The target is a bacterial HTH cro/C1-type domain-containing protein.

Target sequence: MSFELVVKNGKTFALVPVTEYEDALAEMELHDDLRTFAAAKARLDAGEDEAIPLSIVTRRLSGENPVKIWREYRQITQEQLAQTSGVSRGMIGGIEAGHKQAGVATLKKLATALKCDFGNLA

Starting minibinder sequence: MTRRYRATVVDEDGTRTVFEVELPAGDPDEFPVLVVPSDDGPRIGPASPTVDLDAAASALQSAAARLPATDGPLLVRLRRID

Backbone model:
């Protein structure tokens, strides 16, 4: 396949029919998507990542506190979370109720205990 | 405020479905989402380490009714078009 060449502003460009250009972009995007797919699936199959229920997401969008959402998803009590995280139960209760704001260090402890990414709690 | 996105849905066989959705302002201009079927309904898996959960949620919430019925996972790529 050969293309006509055009020089403009000291640079050489190829003239490509728009449909061929669009087809090539679609093929590149498909290859990228399948590669992303394989990598993501491999991480899930290896237990390195977790697929989460849509209900966690809808609760977050409705304004529920993310620490509460993840704690309930893991099926543990505030006291159990306190024991594993080193964050006091009173602090956890206040965070979940919206009466206290958690700093970065506290959120990292909670994320580790809840086995989720920090961004899920921030 | 919302923005218009093209959603491209790809299954493991490479079959594509394309449609438009509206997502909240603040979502990235382009991002992937992995949708995994389960007995309890669809689950969201990480398709990329940089995609946050809120963006994935917006995409799935807006696109869920248009996703192809399948037993396997789907990759949904969102690209802003406005």

All structures here were computer models, and every effect on binding was predicted from them rather than measured.

## Round 1: Positions 42 and 45

Binder strand 4 took two mutations, proline 42 to leucine and glycine 45 to lysine. Pro42 had only grazed target Pro53 and Leu54, and Gly45 target Glu50 and Ala51. The pair was predicted to strengthen binding and was carried forward. Leu42 made a backbone hydrogen bond with target Leu54, plausibly because leucine has the amide hydrogen that proline lacks. Lys45 lay against target Ala51 and formed a salt bridge with Asp49. Either could explain the gain.

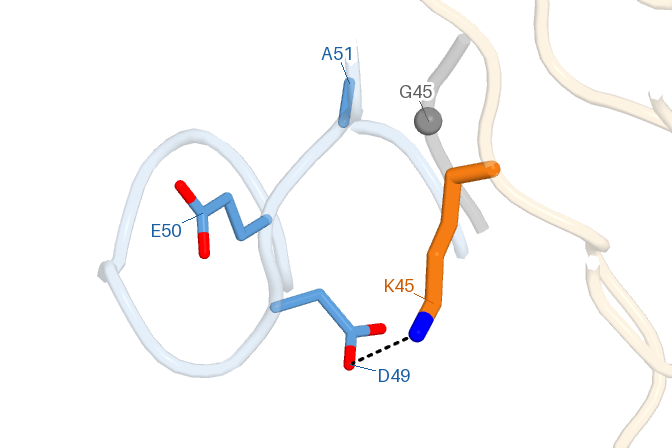
Glycine 45 to lysine beside target Asp49, Glu50 and Ala51, with the old residue gray, the new one orange and the target blue. Each close-up shows one of several predicted models, with close polar atoms joined by dashes; the text goes by what most predictions agree on, which may be fewer bonds.

## Round 2: Positions 10, 43 and 75

Next came valine 10 to methionine, arginine 43 to lysine and leucine 75 to phenylalanine. Val10 had touched target Leu30, Asp33 and Leu34, and Leu75 target Asp33, Thr36 and Phe37. Arg43 had lain along target Ala51, Ile52 and Pro53, hydrogen bonding to Tyr73 and the Ala51 backbone. Predicted binding was about level with the best design so far, which stayed. Lys43 kept the packing and charge without the hydrogen bonds, suggesting those were dispensable.

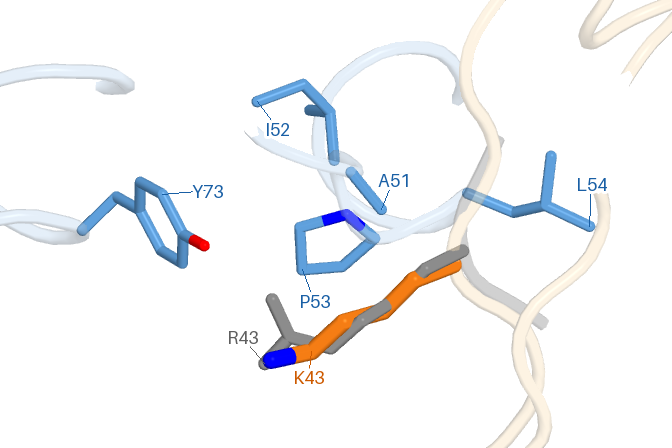
Arginine 43 to lysine near target Ala51, Pro53 and Tyr73.

## Round 3: Positions 12 and 34

Glutamate 12 to histidine changed a loop residue salt-bridged to target Lys41, while leucine 34 to glycine changed a strand 3 residue resting on target Phe37, Ala40 and Leu44. Together they were predicted to weaken binding greatly and were dropped. No reliable bound model emerged, but glycine probably left that hydrophobic patch uncovered.

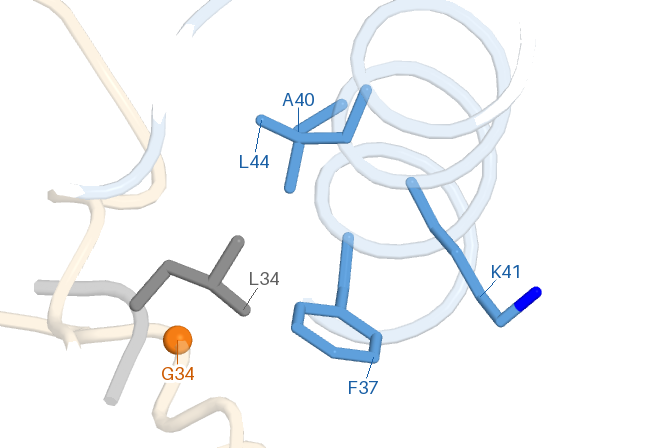
Leucine 34 to glycine facing target Phe37, Ala40 and Leu44.

## Round 4: Positions 34, 36 and 77

Leucine 34 to tryptophan, over the same patch, came with valine 36 to alanine and arginine 77 to tyrosine. Val36 had brushed target Leu44 and Ala51, and Arg77 had salt-bridged target Glu29 and Asp33. Predicted binding weakened sharply, and the set was discarded. The binder could not be placed with confidence; tryptophan's bulk and the lost charge were both plausible causes.

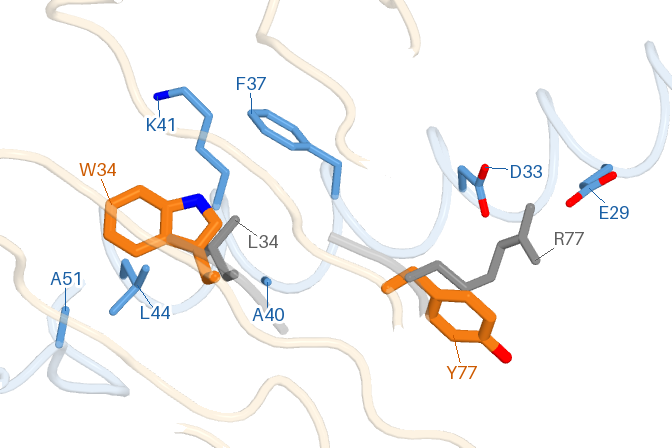
Leucine 34 to tryptophan and arginine 77 to tyrosine, with target Glu29, Asp33 and Phe37.

## Round 5: Positions 43 and 75

Arginine 43 to glutamate reversed the charge beside target Ala51 and Tyr73, and leucine 75 to isoleucine reshaped a strand 5 contact with target Phe37. This was predicted to weaken binding severely, so neither stayed. There was no dependable complex to inspect, though glutamate may have been repelled by target Asp49 and Glu50.

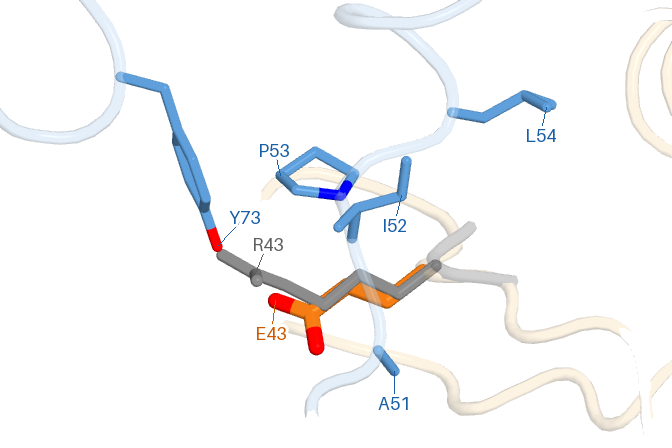
Arginine 43 to glutamate near target Ala51 and Tyr73.

## Round 6: Positions 43 and 46

Arginine 43 to tyrosine, again beside target Ala51, was paired with proline 46 to valine, which replaced a residue without lasting contacts. They were predicted to weaken binding and were set aside. Tyr43 kept the packing but not the hydrogen bonds, and the salt bridges from binder Glu12 to target Lys41 and binder Arg77 to target Glu29 disappeared. Since lysine had been tolerated, the missing positive charge was a likely factor.

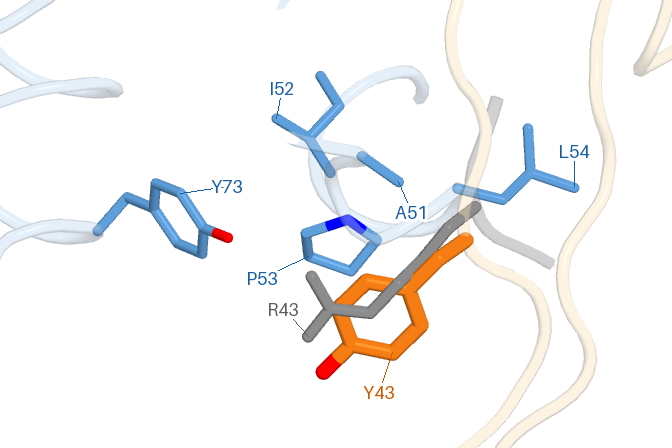
Arginine 43 to tyrosine against target Ala51, Ile52 and Pro53.

## Round 7: Positions 16 and 44

The mutations were arginine 16 to valine in strand 2 and isoleucine 44 to tryptophan in strand 4. Arg16 had touched target Leu30; Ile44 had touched target Leu54 and paired with the Ile52 backbone. Binding was predicted to weaken, and both were dropped. Trp44 added packing against target Ile52 and Val57, but binder Leu53 lost hold of Ile52, perhaps through crowding. Val16 hardly reached target Leu30.

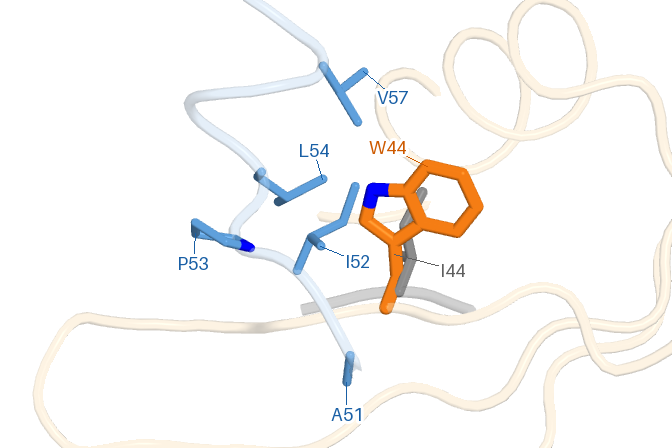
Isoleucine 44 to tryptophan among target Ile52, Leu54 and Val57.

## Round 8: Positions 16, 47 and 54

This round combined arginine 16 to tyrosine, alanine 47 to phenylalanine and aspartate 54 to glutamate. Arg16 had met target Leu30, loop residue Ala47 had skimmed target Thr36, Ala40 and Arg43, and Asp54 had salt-bridged target Arg60. The trio was predicted to weaken binding and was not kept. Tyr16 still met Leu30 and Phe47 settled on Thr36 and Ala40, but Glu54 traded the salt bridge for target Val57 and Leu61, probably poor company for a carboxylate.

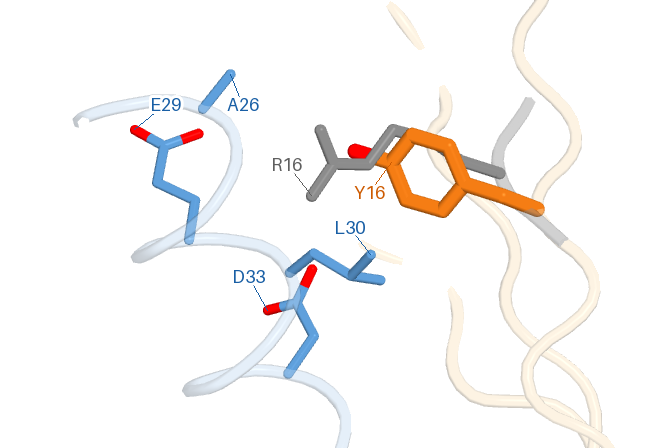
Arginine 16 to tyrosine near target Glu29 and Leu30.

## Round 9: Positions 42 and 77

Leucine 42 to isoleucine altered the backbone partner of target Leu54, and arginine 77 to lysine the salt bridge partner of target Glu29 and Asp33. Predicted binding was essentially unchanged, so the best design so far stood. All those interactions survived, suggesting that an amide at 42 and a positive charge at 77 mattered more than exact shape.

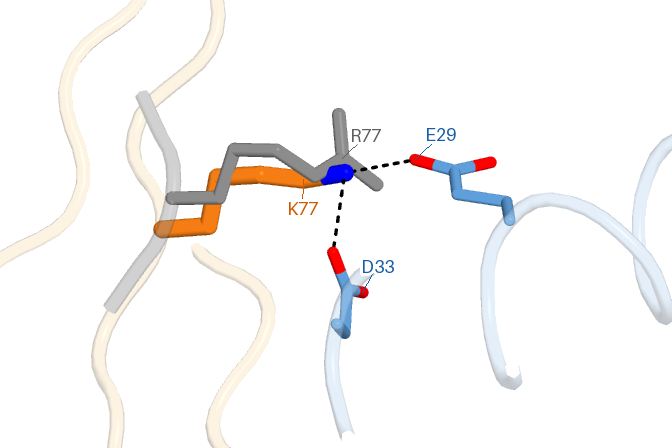
Arginine 77 to lysine with target Glu29 and Asp33.

## Round 10: Positions 34 and 47

Leucine 34 to asparagine and alanine 47 to glutamate replaced a contact with target Phe37, Ala40 and Leu44 and a glancing one nearby. They were predicted to weaken binding greatly and were rejected. No trustworthy pose resulted; a polar amide presumably suited the hydrophobic patch poorly, though Glu47 may have contributed.

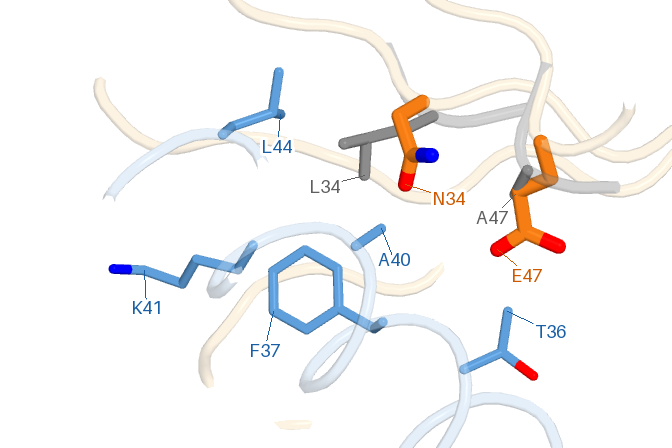
Leucine 34 to asparagine and alanine 47 to glutamate, with target Thr36, Phe37 and Ala40.

## Round 11: Positions 32 and 54

Proline 32 to glycine changed a strand 3 contact with target Thr36, and aspartate 54 to glutamate the helix residue paired with target Arg60. Predicted binding weakened, and neither was retained. Gly32 made no lasting contact, while Glu54 touched target Leu61 and again missed the salt bridge, which apparently needed the shorter acid.

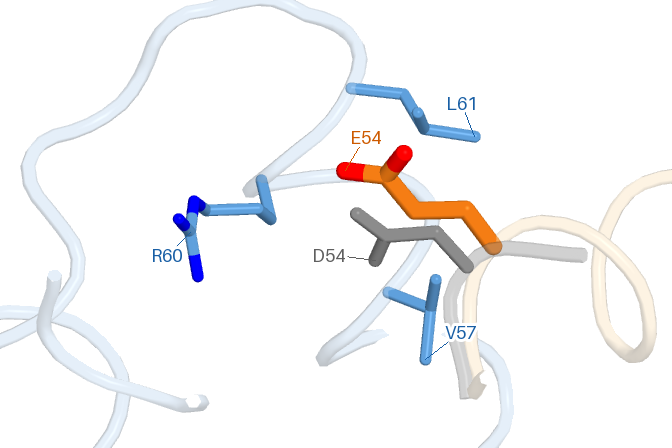
Aspartate 54 to glutamate near target Arg60 and Leu61.

## Round 12: Positions 10 and 74

Valine 10 to isoleucine accompanied leucine 74 to glutamate. Val10, in strand 1, had contacted target Leu30, Asp33 and Leu34, while Leu74 had grazed target Phe37. The pair was predicted to weaken binding and was left behind. Ile10 kept only Asp33, and Glu74 still grazed Phe37. Lost hydrophobic packing or the new charge could have been responsible.

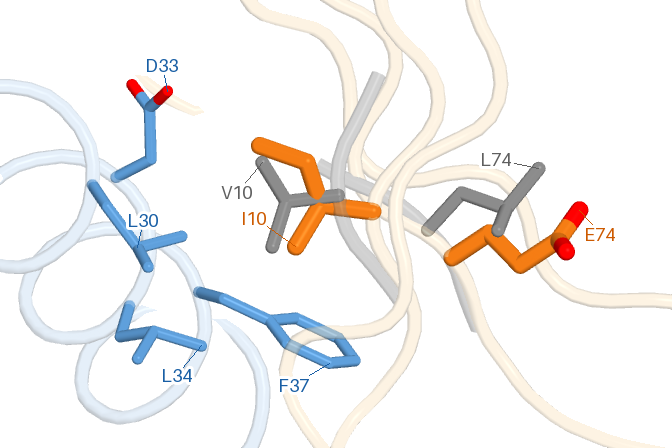
Valine 10 to isoleucine and leucine 74 to glutamate, with target Leu30, Asp33, Leu34 and Phe37.

## Round 13: Positions 25 and 32

Alanine 25 to proline changed a loop residue with no steady partner, and proline 32 to alanine the contact with target Thr36. These were predicted to strengthen binding and joined the best design so far. Pro25 found no partner either, Ala32 only brushed Thr36, and target Leu44 passed from binder Leu34 to Lys45. The contacts did not explain the gain.

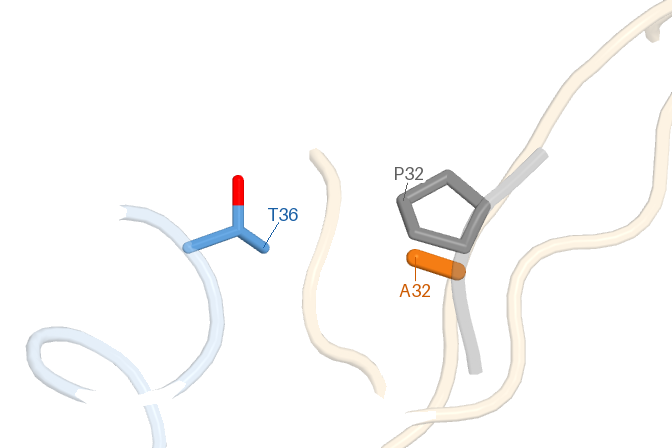
Proline 32 to alanine beside target Thr36.

## Round 14: Positions 60 and 73

Leucine 60 to glutamate, in the helix, came with proline 73 to aspartate, in a loop. Leu60 had rested on target Leu54, and Pro73 on target Phe37 and Lys41. Binding was predicted to weaken drastically, and both were discarded. The pose was uncertain, but charges against hydrophobic side chains were a likely cost.

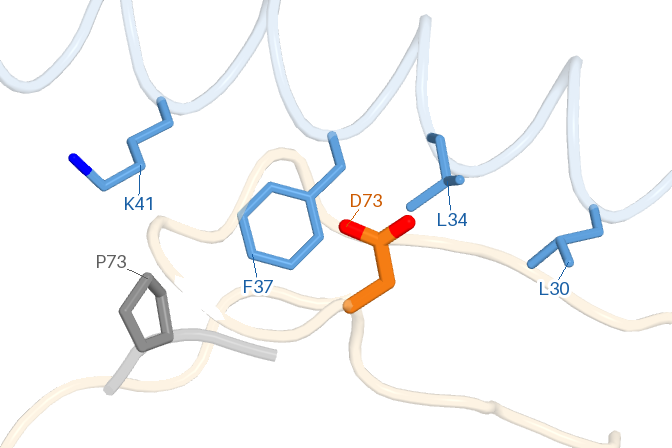
Proline 73 to aspartate near target Phe37 and Lys41, with the variant overlaid on the earlier design's pose.

## Round 15: Positions 43, 44 and 45

Arginine 43 to tryptophan, isoleucine 44 to leucine and lysine 45 to glycine rewrote the strand running along target Asp49 to Leu54. They were predicted to weaken binding and were dropped. Leu44 preserved the backbone pairing with target Ile52, but the bonds to target Tyr73 and Asp49 vanished. Removing two positive charges beside an acidic loop probably hurt.

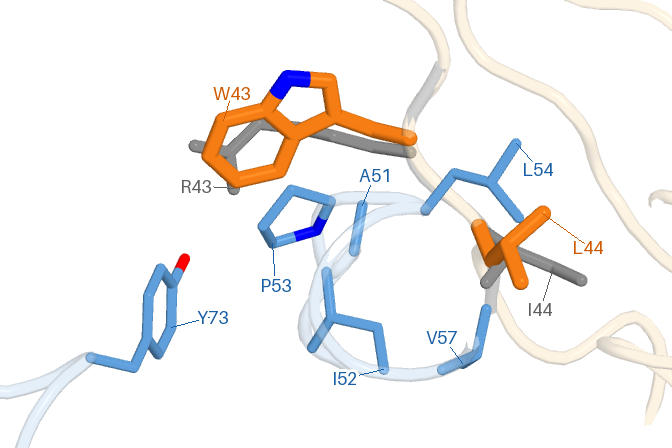
Arginine 43 to tryptophan and isoleucine 44 to leucine, with target Ile52, Val57 and Tyr73.

## Round 16: Positions 34 and 45

Leucine 34 to proline replaced the contact with target Phe37 and Ala40, and lysine 45 to tyrosine the partner of target Asp49. Predicted binding became far weaker, so neither stayed. Pro34 had no stable contact and may have distorted its strand. Tyr45 lay on target Ala40, Leu44 and Ala51 without a salt bridge.

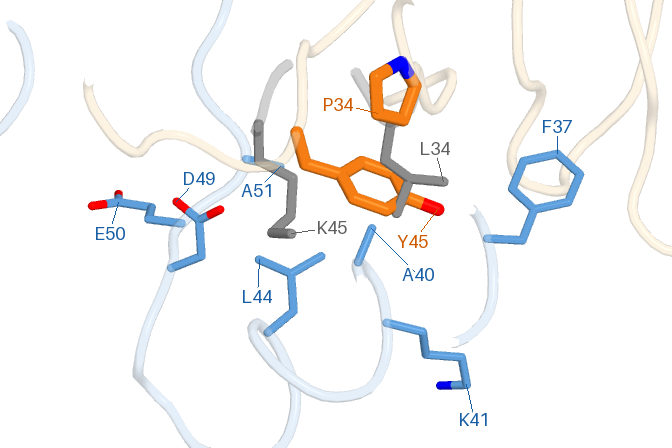
Lysine 45 to tyrosine and leucine 34 to proline, with target Phe37, Leu44 and Asp49.

## Round 17: Positions 12 and 45

Glutamate 12 to leucine changed a contact with target Phe37, and lysine 45 to asparagine the salt bridge to target Asp49. The combination was predicted to weaken binding and was not adopted. Leu12 touched target Phe37 and Lys41, and Asn45 hydrogen bonded to target Asp49 and the Glu50 backbone. Neutral bonds seemingly could not replace the charge pair.

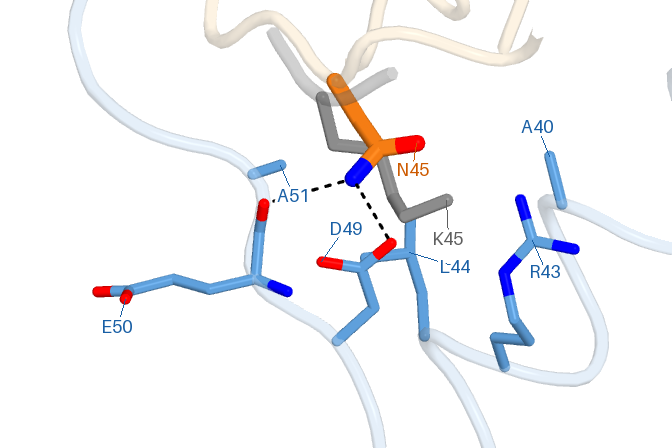
Lysine 45 to asparagine near target Asp49 and Glu50.

## Round 18: Positions 12, 57 and 77

Here the mutations were glutamate 12 to threonine, alanine 57 to valine and arginine 77 to alanine. Glu12 had met target Phe37, Ala57 target Leu54 and Val57, and Arg77 target Glu29 and Asp33. Predicted binding weakened, and all were dropped. Thr12 kept its contact, binder Val57 touched target Val57 and Leu61, and Ala77 lost both salt bridges, perhaps the main cost.

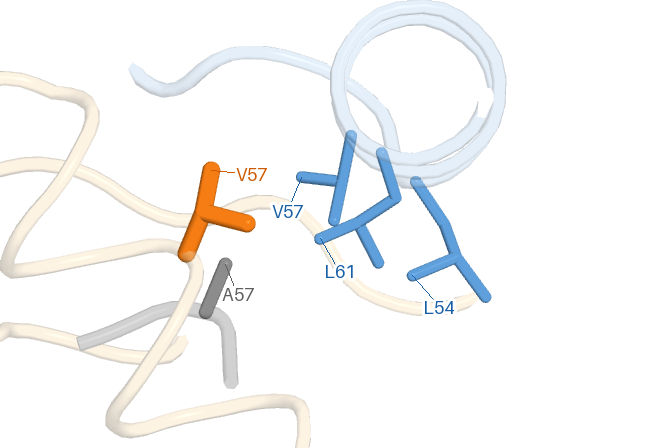
Alanine 57 to valine facing target Leu54, Val57 and Leu61.

## Round 19: Positions 58, 60 and 61

The binder helix received serine 58 to arginine, leucine 60 to valine and glutamine 61 to arginine. Ser58 had skimmed target Leu61, while Leu60 and Gln61 had rested on target Leu54 and Thr58, respectively. The set was predicted to strengthen binding and was kept. All three new side chains only grazed the target, so contacts offered no explanation. Longer-range attraction to the acidic target was one possibility.

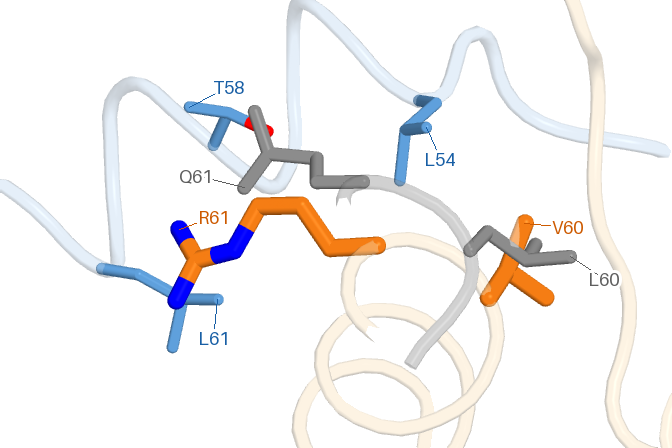
Glutamine 61 to arginine and leucine 60 to valine, with target Leu54, Thr58 and Leu61.

## What the predictions favored

The best design overall was: MTRRYRATVVDEDGTRTVFEVELPPGDPDEFAVLVVPSDDGLRIKPASPTVDLDAAARAVRSAAARLPATDGPLLVRLRRID

It carried Pro25, Ala32, Leu42, Lys45, Arg58, Val60 and Arg61. Its interface was modelled with confidence, and its predicted binding was far stronger than the starting design's.

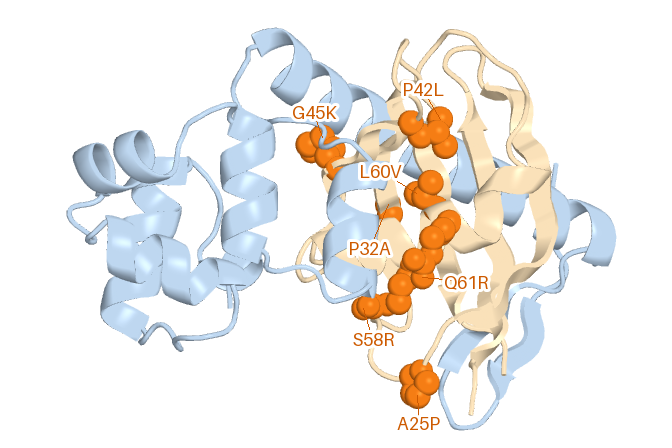
The final complex, with the target pale blue, the binder pale orange and mutated side chains as orange spheres.

The predictions favored a binder strand pairing through positions 42 and 44 with the backbone of target Leu54 and Ile52. They also favored positive side chains at binder 43, at 45 opposite target Asp49, and at 77 opposite target Glu29 and Asp33, plus aspartate at 54 for target Arg60. Modest hydrophobic residues, binder Val10, Leu34, Pro73 and Leu75, covered the target helix from Leu30 to Lys41.

Mutations always came in groups, so individual effects remained inferences. With that caveat, the predictions argued against replacing binder Leu34, removing those positive charges, lengthening Asp54, crowding position 44, or placing acids at 43, 60 or 73.